# A nanobody against a bacterial SH3 domain-containing protein

An arginine stands out at this site on an SH3 domain-containing protein from Bacillota. It sits in a target loop, and several side chains of the starting nanobody gather around it. All structures and binding effects described here come from computation, not experiment.

Target sequence: MVIRSYESSSPDPIVLRKGERVILGQTYEGEENWPHWVFCSKPDRSQGGWVPEQIISRGIEDGVIKENYSAKELTMAENEVVQGLKELNGWVWCKRLNNHEIGWFPKDNLKELT

Starting nanobody: QVQLQESGGGLVQAGGSLRLSCAASGSIFKVLMEGWYRQAPGKQRELLASIDSDGSTYYADSVKDRFTISRDNAKNTVYLQINSLKPEDTAVYYCNSLLQRRPLSVQWYWGQGTQVTVSS

Modelled complex:
């Protein structure tokens, strides 16, 4: 259940397929406890976004994506109910129960129901 | 808010050079990636060069021998050196920046463009 609202400001999230090559950039360095997010861009630089390190097979300056991935985030208000599908690096990949929308949401803004 | 200001365009003779500048101002957290594009009348906007925060560069094949992207972090400015200019390089040149927002989200910002005209 959402215990604190969060509004996404990323209107064009990076979308990656399993086996796609990416160019590796910096690791996220914010005040939040969101470790192990790596900035990735497509080789043609058409998209860029944050990717969990766990799904990257790293080369020297590039990597190969291990599974389909979207950096899409959900915007949700308090008391919304979601199904947590997986958790990485302080974020939960969630399915919104009322409309089936899927995306990332901060773990600290969620409470597990009994 | 963030604004990008391009400068350095103008009229130049074939074979000449220009240095385009893109200065960023406003509430900037972190720049993740910057690029230069151009669009000639009746054509699609094309990516010419890109530089990421670690200094890695990309160049389109059409310009890789003549154009150089660089960044001055102290001035929040990205440059495009355009050499050996040809009439077919005539276009409006745009810069953009991909900025980190406070969460893990990112947002593109674009300049207004600067005209480059190459005379024969």

Numbering is sequential along each chain and follows no antibody scheme. The arginine, target R45, meets binder M33 in CDR1 and S50, D52, S56 and Y58 in CDR2. Binder L32 and L98 rest on target F39. In CDR3, L104 lies in an aromatic pocket formed by target Y28, W34, W37, W50 and W91, while binder S105 touches target S9. Each trial mutates the current lead, initially the starting nanobody, and is compared with it.

## CDR2 beside R45

Trial 1, Y58W, is predicted to be neutral. Tryptophan packs on target R45 as tyrosine does, although binder S56 loses its backbone hydrogen bond to that arginine. Either ring offers a broad face to the arginine's flat, charged end, which may explain the tolerance. The lead keeps Y58.

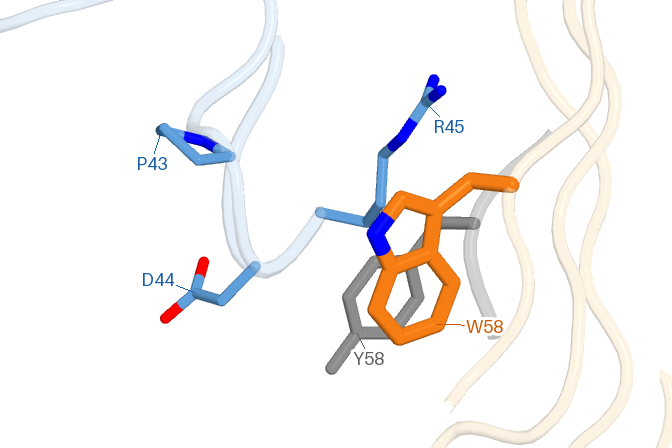
Y58W near target P43, D44 and R45, with the old side chain gray, the new one orange and target residues blue. In every panel, a dashed line is a polar contact in that particular model; a bond that most other predictions lack is treated as absent in the text.

With Y58N in trial 2, predicted affinity falls sharply, and no reliable binding pose emerges. Asparagine is short and polar, so it probably cannot cover target R45 as the aromatic residues do. Tyrosine stays.

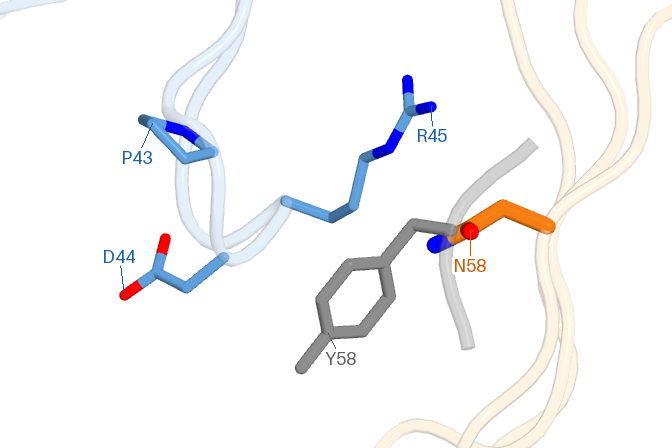
Y58N with target P43, D44 and R45.

## CDR3 at the serine-rich loop and aromatic pocket

Trial 3 makes S105I, and the modelled interface deteriorates severely. The original serine rests against target S9, whereas the variant has no dependable pose to inspect. A branched hydrocarbon may be too bulky for this polar spot, and it cannot form hydrogen bonds. The lead is unchanged.

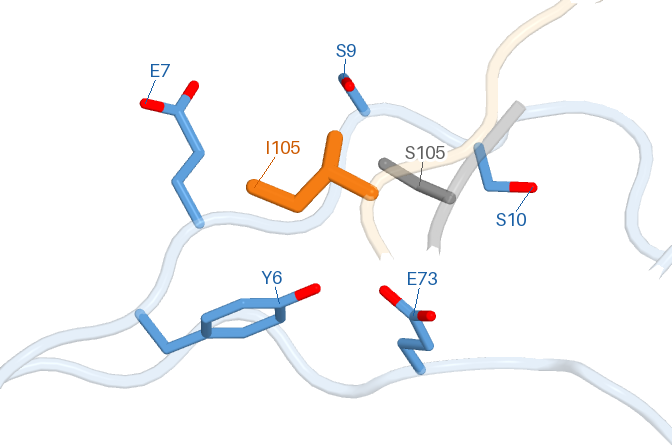
S105I with target Y6, E7, S9, S10 and E73.

R102N+L104I, in trial 4, is expected to give a much weaker binder, with no convincing placement on the target. Binder R102 has no stable contact in the lead, while L104 fills the aromatic pocket and hydrogen-bonds through its backbone to target W50. Isoleucine branches closer to the backbone and may fit poorly, but the pairing prevents assigning blame. Neither mutation is kept.

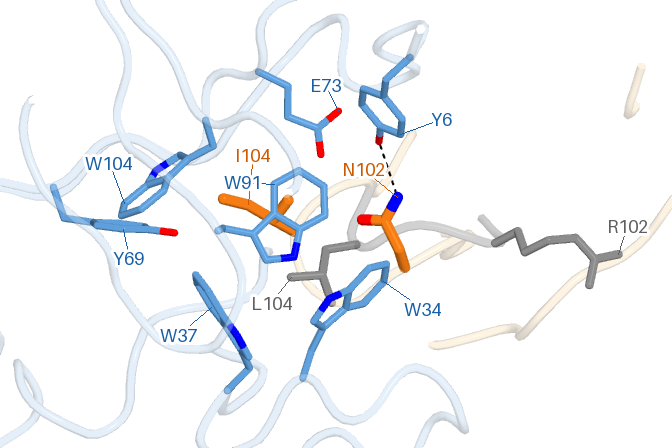
R102N+L104I with target Y6, W34, W37, Y69, E73, W91 and W104.

## CDR1 and CDR2 on the target's strands

In trial 5, D52L+D54N raises predicted affinity. Binder D52 packs on target R45, whereas L52 only brushes it and the nearby strands. Position 54 goes from grazing the target to hydrogen-bonding with the backbone of L24 and packing on G25. Binder M33 gains target F39 and framework L47 reaches R45, while the S56 bond to R45 and Q100 packing on target Y28 disappear. Removing negative charges that are costly to bury may help, though neither mutation is isolated. This variant becomes the current lead.

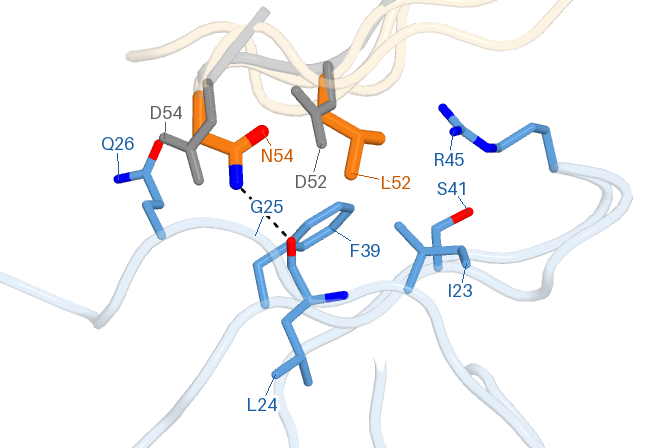
D52L+D54N with target I23, L24, G25, Q26, F39, S41 and R45.

M33P is predicted to be strongly deleterious in trial 6, and its pose is uncertain. The lead's flexible methionine spans target F39, S41 and R45. Proline lacks that reach and restricts the backbone, either of which could disrupt this edge of CDR1. M33 remains.

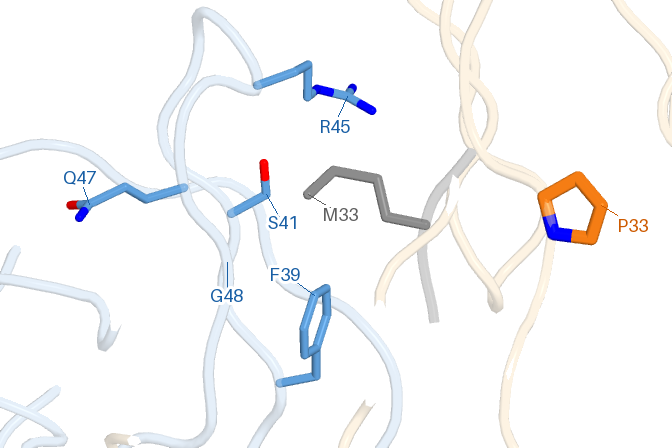
M33P laid onto the earlier design's pose, with target F39, S41, R45, Q47 and G48.

Trial 7, L32N, leaves predicted affinity about the same. Leucine packs on target F39 and W50, while asparagine retains only F39. Binder Q100 picks up the W50 contact and may compensate. The lead keeps leucine.

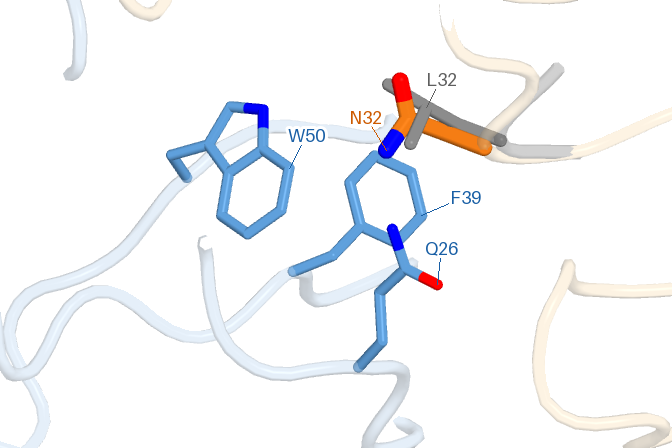
L32N with target Q26, F39 and W50.

The modelled interface holds steady with N54S in trial 8. Serine only grazes target L24 and G25, giving up asparagine's hydrogen bond and packing, and binder S105 also loses a hydrogen bond to target S9. The bond to the L24 backbone therefore seems dispensable. N54 is retained.

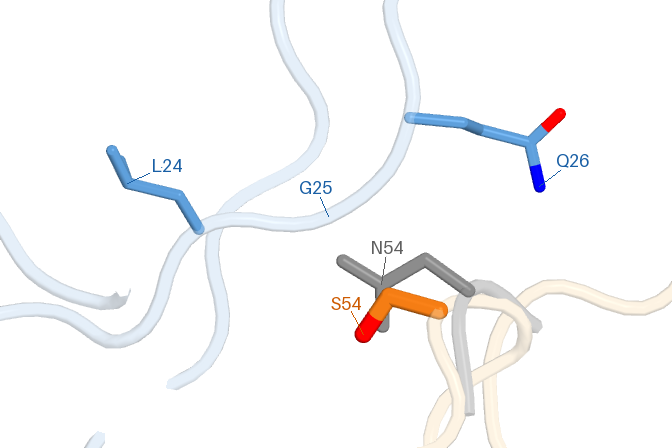
N54S with target L24, G25 and Q26.

For N54Q, trial 9, the prediction is likewise neutral. The longer amide still packs on target G25 but makes no bond to L24. The similar results for asparagine, serine and glutamine suggest that this position accepts uncharged polar residues without needing a particular bond. The lead stays as it is.

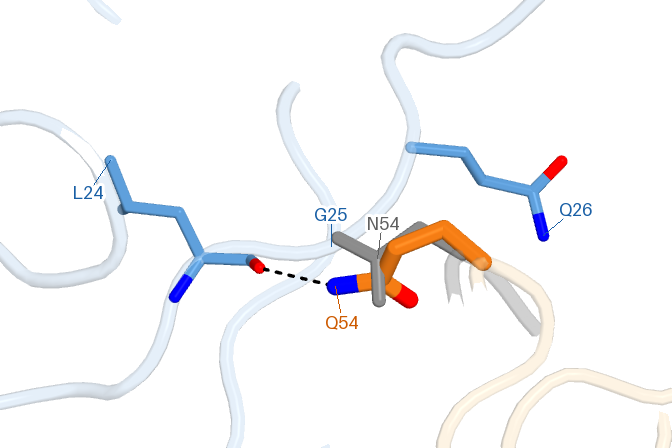
N54Q with target L24, G25 and Q26.

## CDR3 on either side of the pocket

Trial 10 combines P103G+V106L, and the modelled interface improves. Proline packs on target Y28, E32 and W34, whereas glycine makes only glancing contacts. L106 keeps valine's backbone hydrogen bond to target S10 and adds packing on F39, G49 and W50. Binder Q100 regains target Y28, S105 shifts its hydrogen bond to the backbone of target S9, and Q107 leaves target P11. This trial alone cannot apportion the gain. Both mutations enter the current lead.

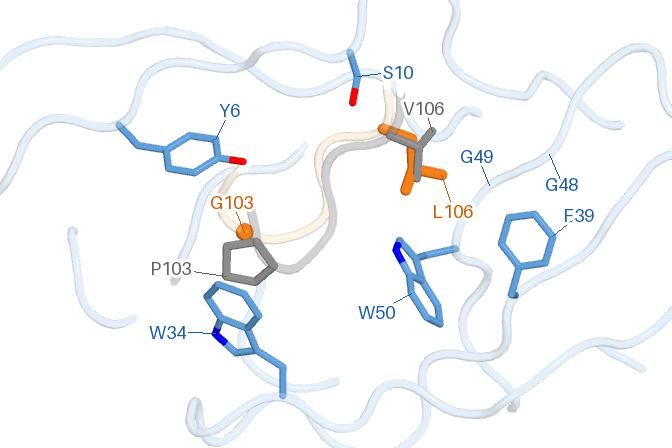
P103G+V106L with target Y6, S10, W34, F39, G48, G49 and W50.

With the reversion L106V in trial 11, predicted affinity rises. Valine gives up leucine's extra packing but keeps the backbone bond to target S10, while binder R101 gains target S9 and Q107 recovers P11. The smaller residue may let CDR3 settle along this target loop. The variant becomes the current lead, and it isolates P103G as the source of the preceding gain. Glycine plausibly permits a backbone shape that proline forbids.

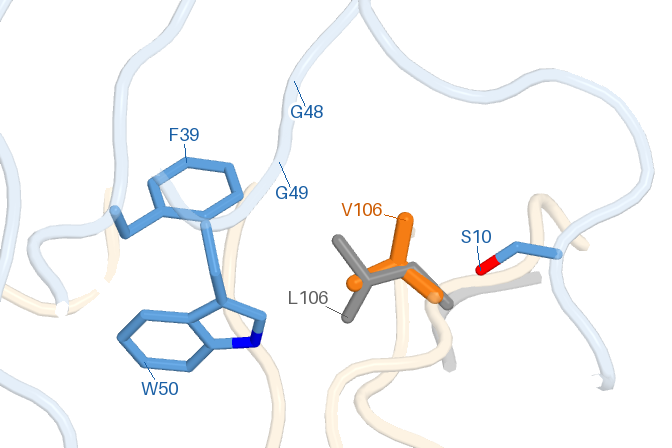
L106V with target S10, F39, G48, G49 and W50.

## Around F39 and R45

S50A+L98D, trial 12, is expected to bind far more weakly and yields no trustworthy pose. In the lead, binder S50 both packs on target R45 and hydrogen-bonds to it, and L98 covers target F39 and G48. Alanine removes the hydroxyl, while aspartate brings a charge to a nonpolar surface. Either could be costly, and both are dropped.

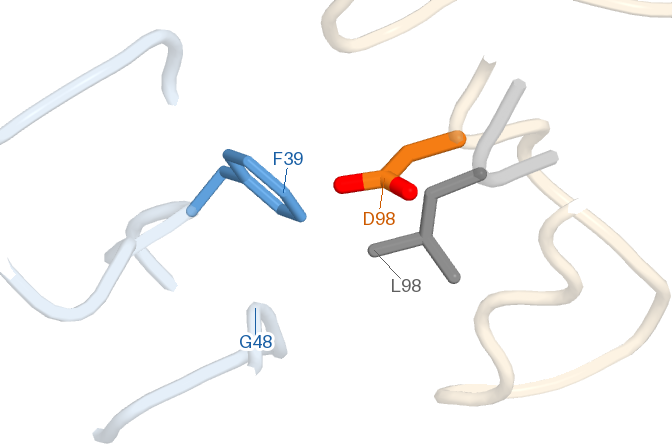
The L98D mutation with target F39 and G48.

In trial 13, L52F+Y58L is predicted to be deleterious. Leucine at 52 now packs on target R45, and phenylalanine extends that contact to I23, L24, G25 and S41. L58 packs on R45, which tyrosine only skims in this lead. However, binder L32 loses target Q26, and N54 loses its packing on G25. The new ring may displace its neighbours, or the loss of the ring at 58 may matter. The lead is unchanged.

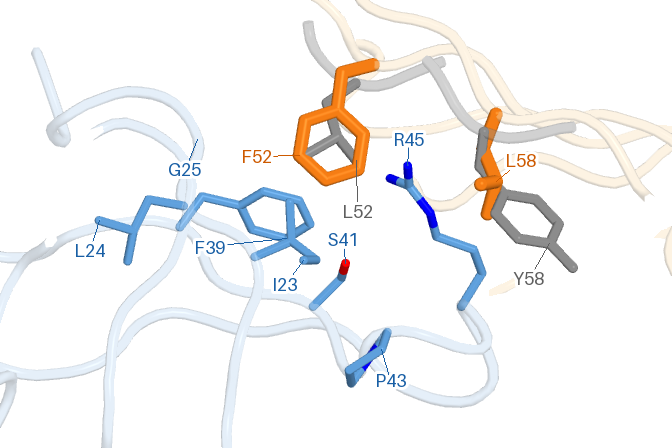
L52F+Y58L with target I23, L24, G25, F39, S41, P43 and R45.

Predicted affinity falls with L32V+S50A in trial 14. Valine keeps target F39 but loses Q26 and W50, and alanine touches R45 without serine's hydrogen bond. Binder L52, Y58 and Q100 gain contacts, while R101 leaves target S9 and R102 loses its backbone bond to target Y6. Since position 32 tolerated asparagine in an earlier lead, suspicion falls on S50A, although it is not tested alone. Neither mutation is carried forward.

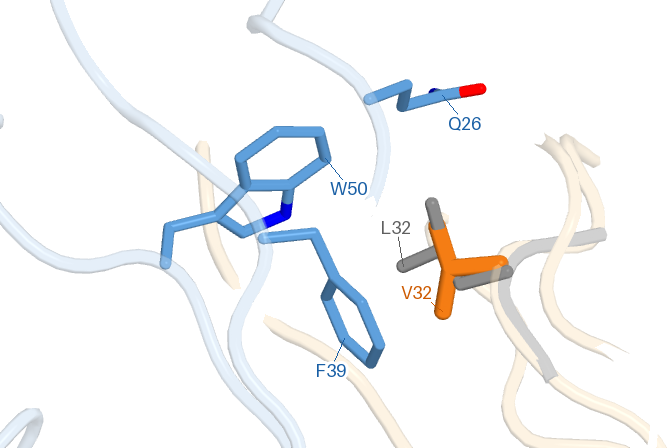
The L32V mutation with target Q26, F39 and W50.

## Inside the aromatic pocket

Trial 15 introduces G103F+L104W, and the modelled interface deteriorates markedly. F103 takes over the pocket that L104 occupies in the lead. The new tryptophan lies against target W37, A71, E73, W91 and the target's own W104, with backbone hydrogen bonds to S9 and S10. Binder L32 loses target Q26, R101 loses S9 and R102 loses Y6. The pocket is still filled, but the added bulk appears to push CDR3 out of register. The lead keeps G103 and L104.

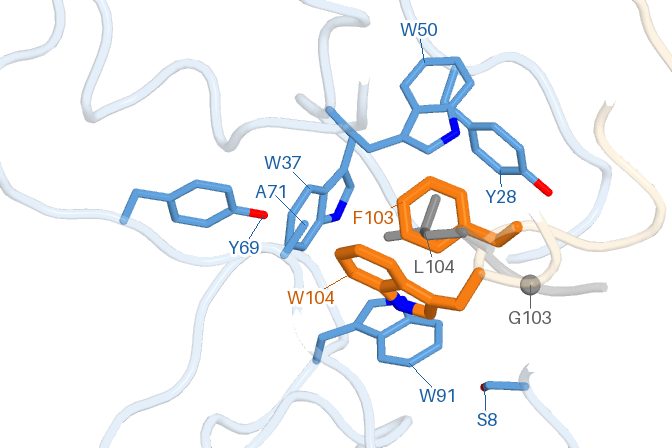
G103F+L104W with target S8, Y28, W37, W50, Y69, A71 and W91.

## Side-chain shape in CDR2 and CDR3

I51V makes no appreciable difference to predicted affinity in trial 16. Both residues are at most in faint contact with target R45, so trimming a methyl group probably removes little from the interface. Binder S105 loses its packing on target S10 without evident cost. I51 stays.

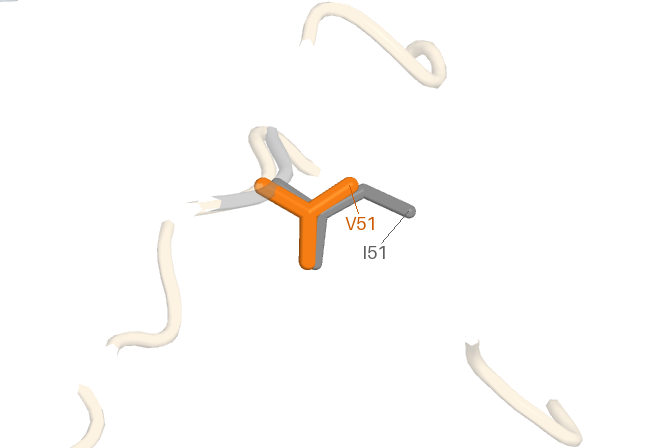
I51V, with no target residue close enough to be drawn.

Trial 17, L98I+R101N, is expected to produce a weaker binder. Isoleucine keeps target F39 but loses G48, and N101 replaces arginine's packing on target S9 with a hydrogen bond. Binder K30 gains a salt bridge to target E29, Q100 bonds to the E29 backbone, and L52 moves from R45 to F39. Binder N54 loses its G25 packing and R102 its bond to Y6. The new contacts apparently fail to offset this shift, which cannot be assigned to either mutation. The lead is retained.

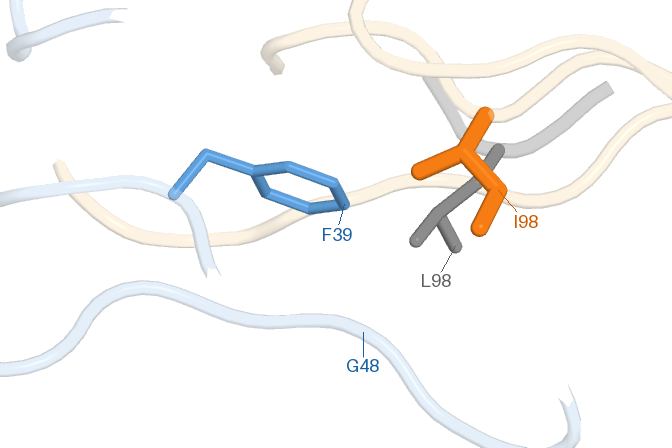
The L98I mutation with target F39 and G48.

## The resulting design and what the target wants

The best design overall comes from trial 11 and carries D52L+D54N+P103G. It is predicted to be a much stronger binder than the starting nanobody, and its interface is modelled with confidence.

Final nanobody: QVQLQESGGGLVQAGGSLRLSCAASGSIFKVLMEGWYRQAPGKQRELLASILSNGSTYYADSVKDRFTISRDNAKNTVYLQINSLKPEDTAVYYCNSLLQRRGLSVQWYWGQGTQVTVSS

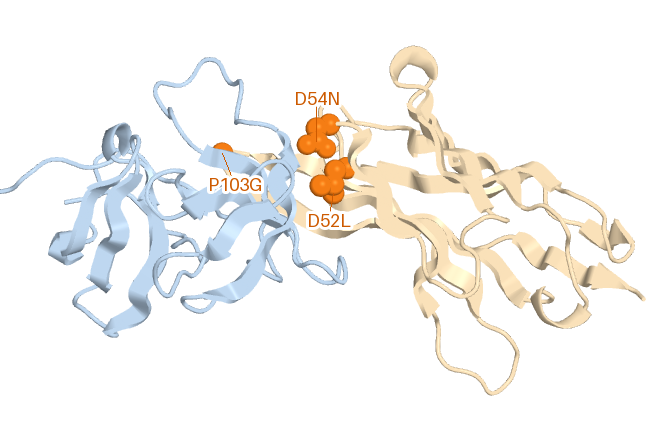
The whole final complex, with the target pale blue, the binder pale orange and side chains that differ from the start as orange spheres.

In CDR3, the predictions favor leucine at 104 in the aromatic pocket, preceded by a flexible glycine at 103. They favor a small polar residue at 105, where serine ends up hydrogen-bonding to target Y6, E73 and the S9 backbone. At 106, valine is preferred to leucine, and its backbone bonds to target S10.

Around target F39 and R45, the predictions favor keeping the hydrophobic binder residues M33 and L98, the S50 hydroxyl and an aromatic ring at 58. Leucine at 52 together with an uncharged polar residue at 54 is preferred to the original aspartates. The evidence for positions 50, 52, 98 and 104 comes only from paired mutations. Binder positions 32, 51 and 54 allow some variation.

The predictions argue against proline at 33 or 103, asparagine at 58, isoleucine at 105, and large rings at both 103 and 104. A charge at 98 is also suspect. Extra packing at one position can cost contacts elsewhere, so the favored side chains are those that fit while leaving the neighbouring loops seated on the target.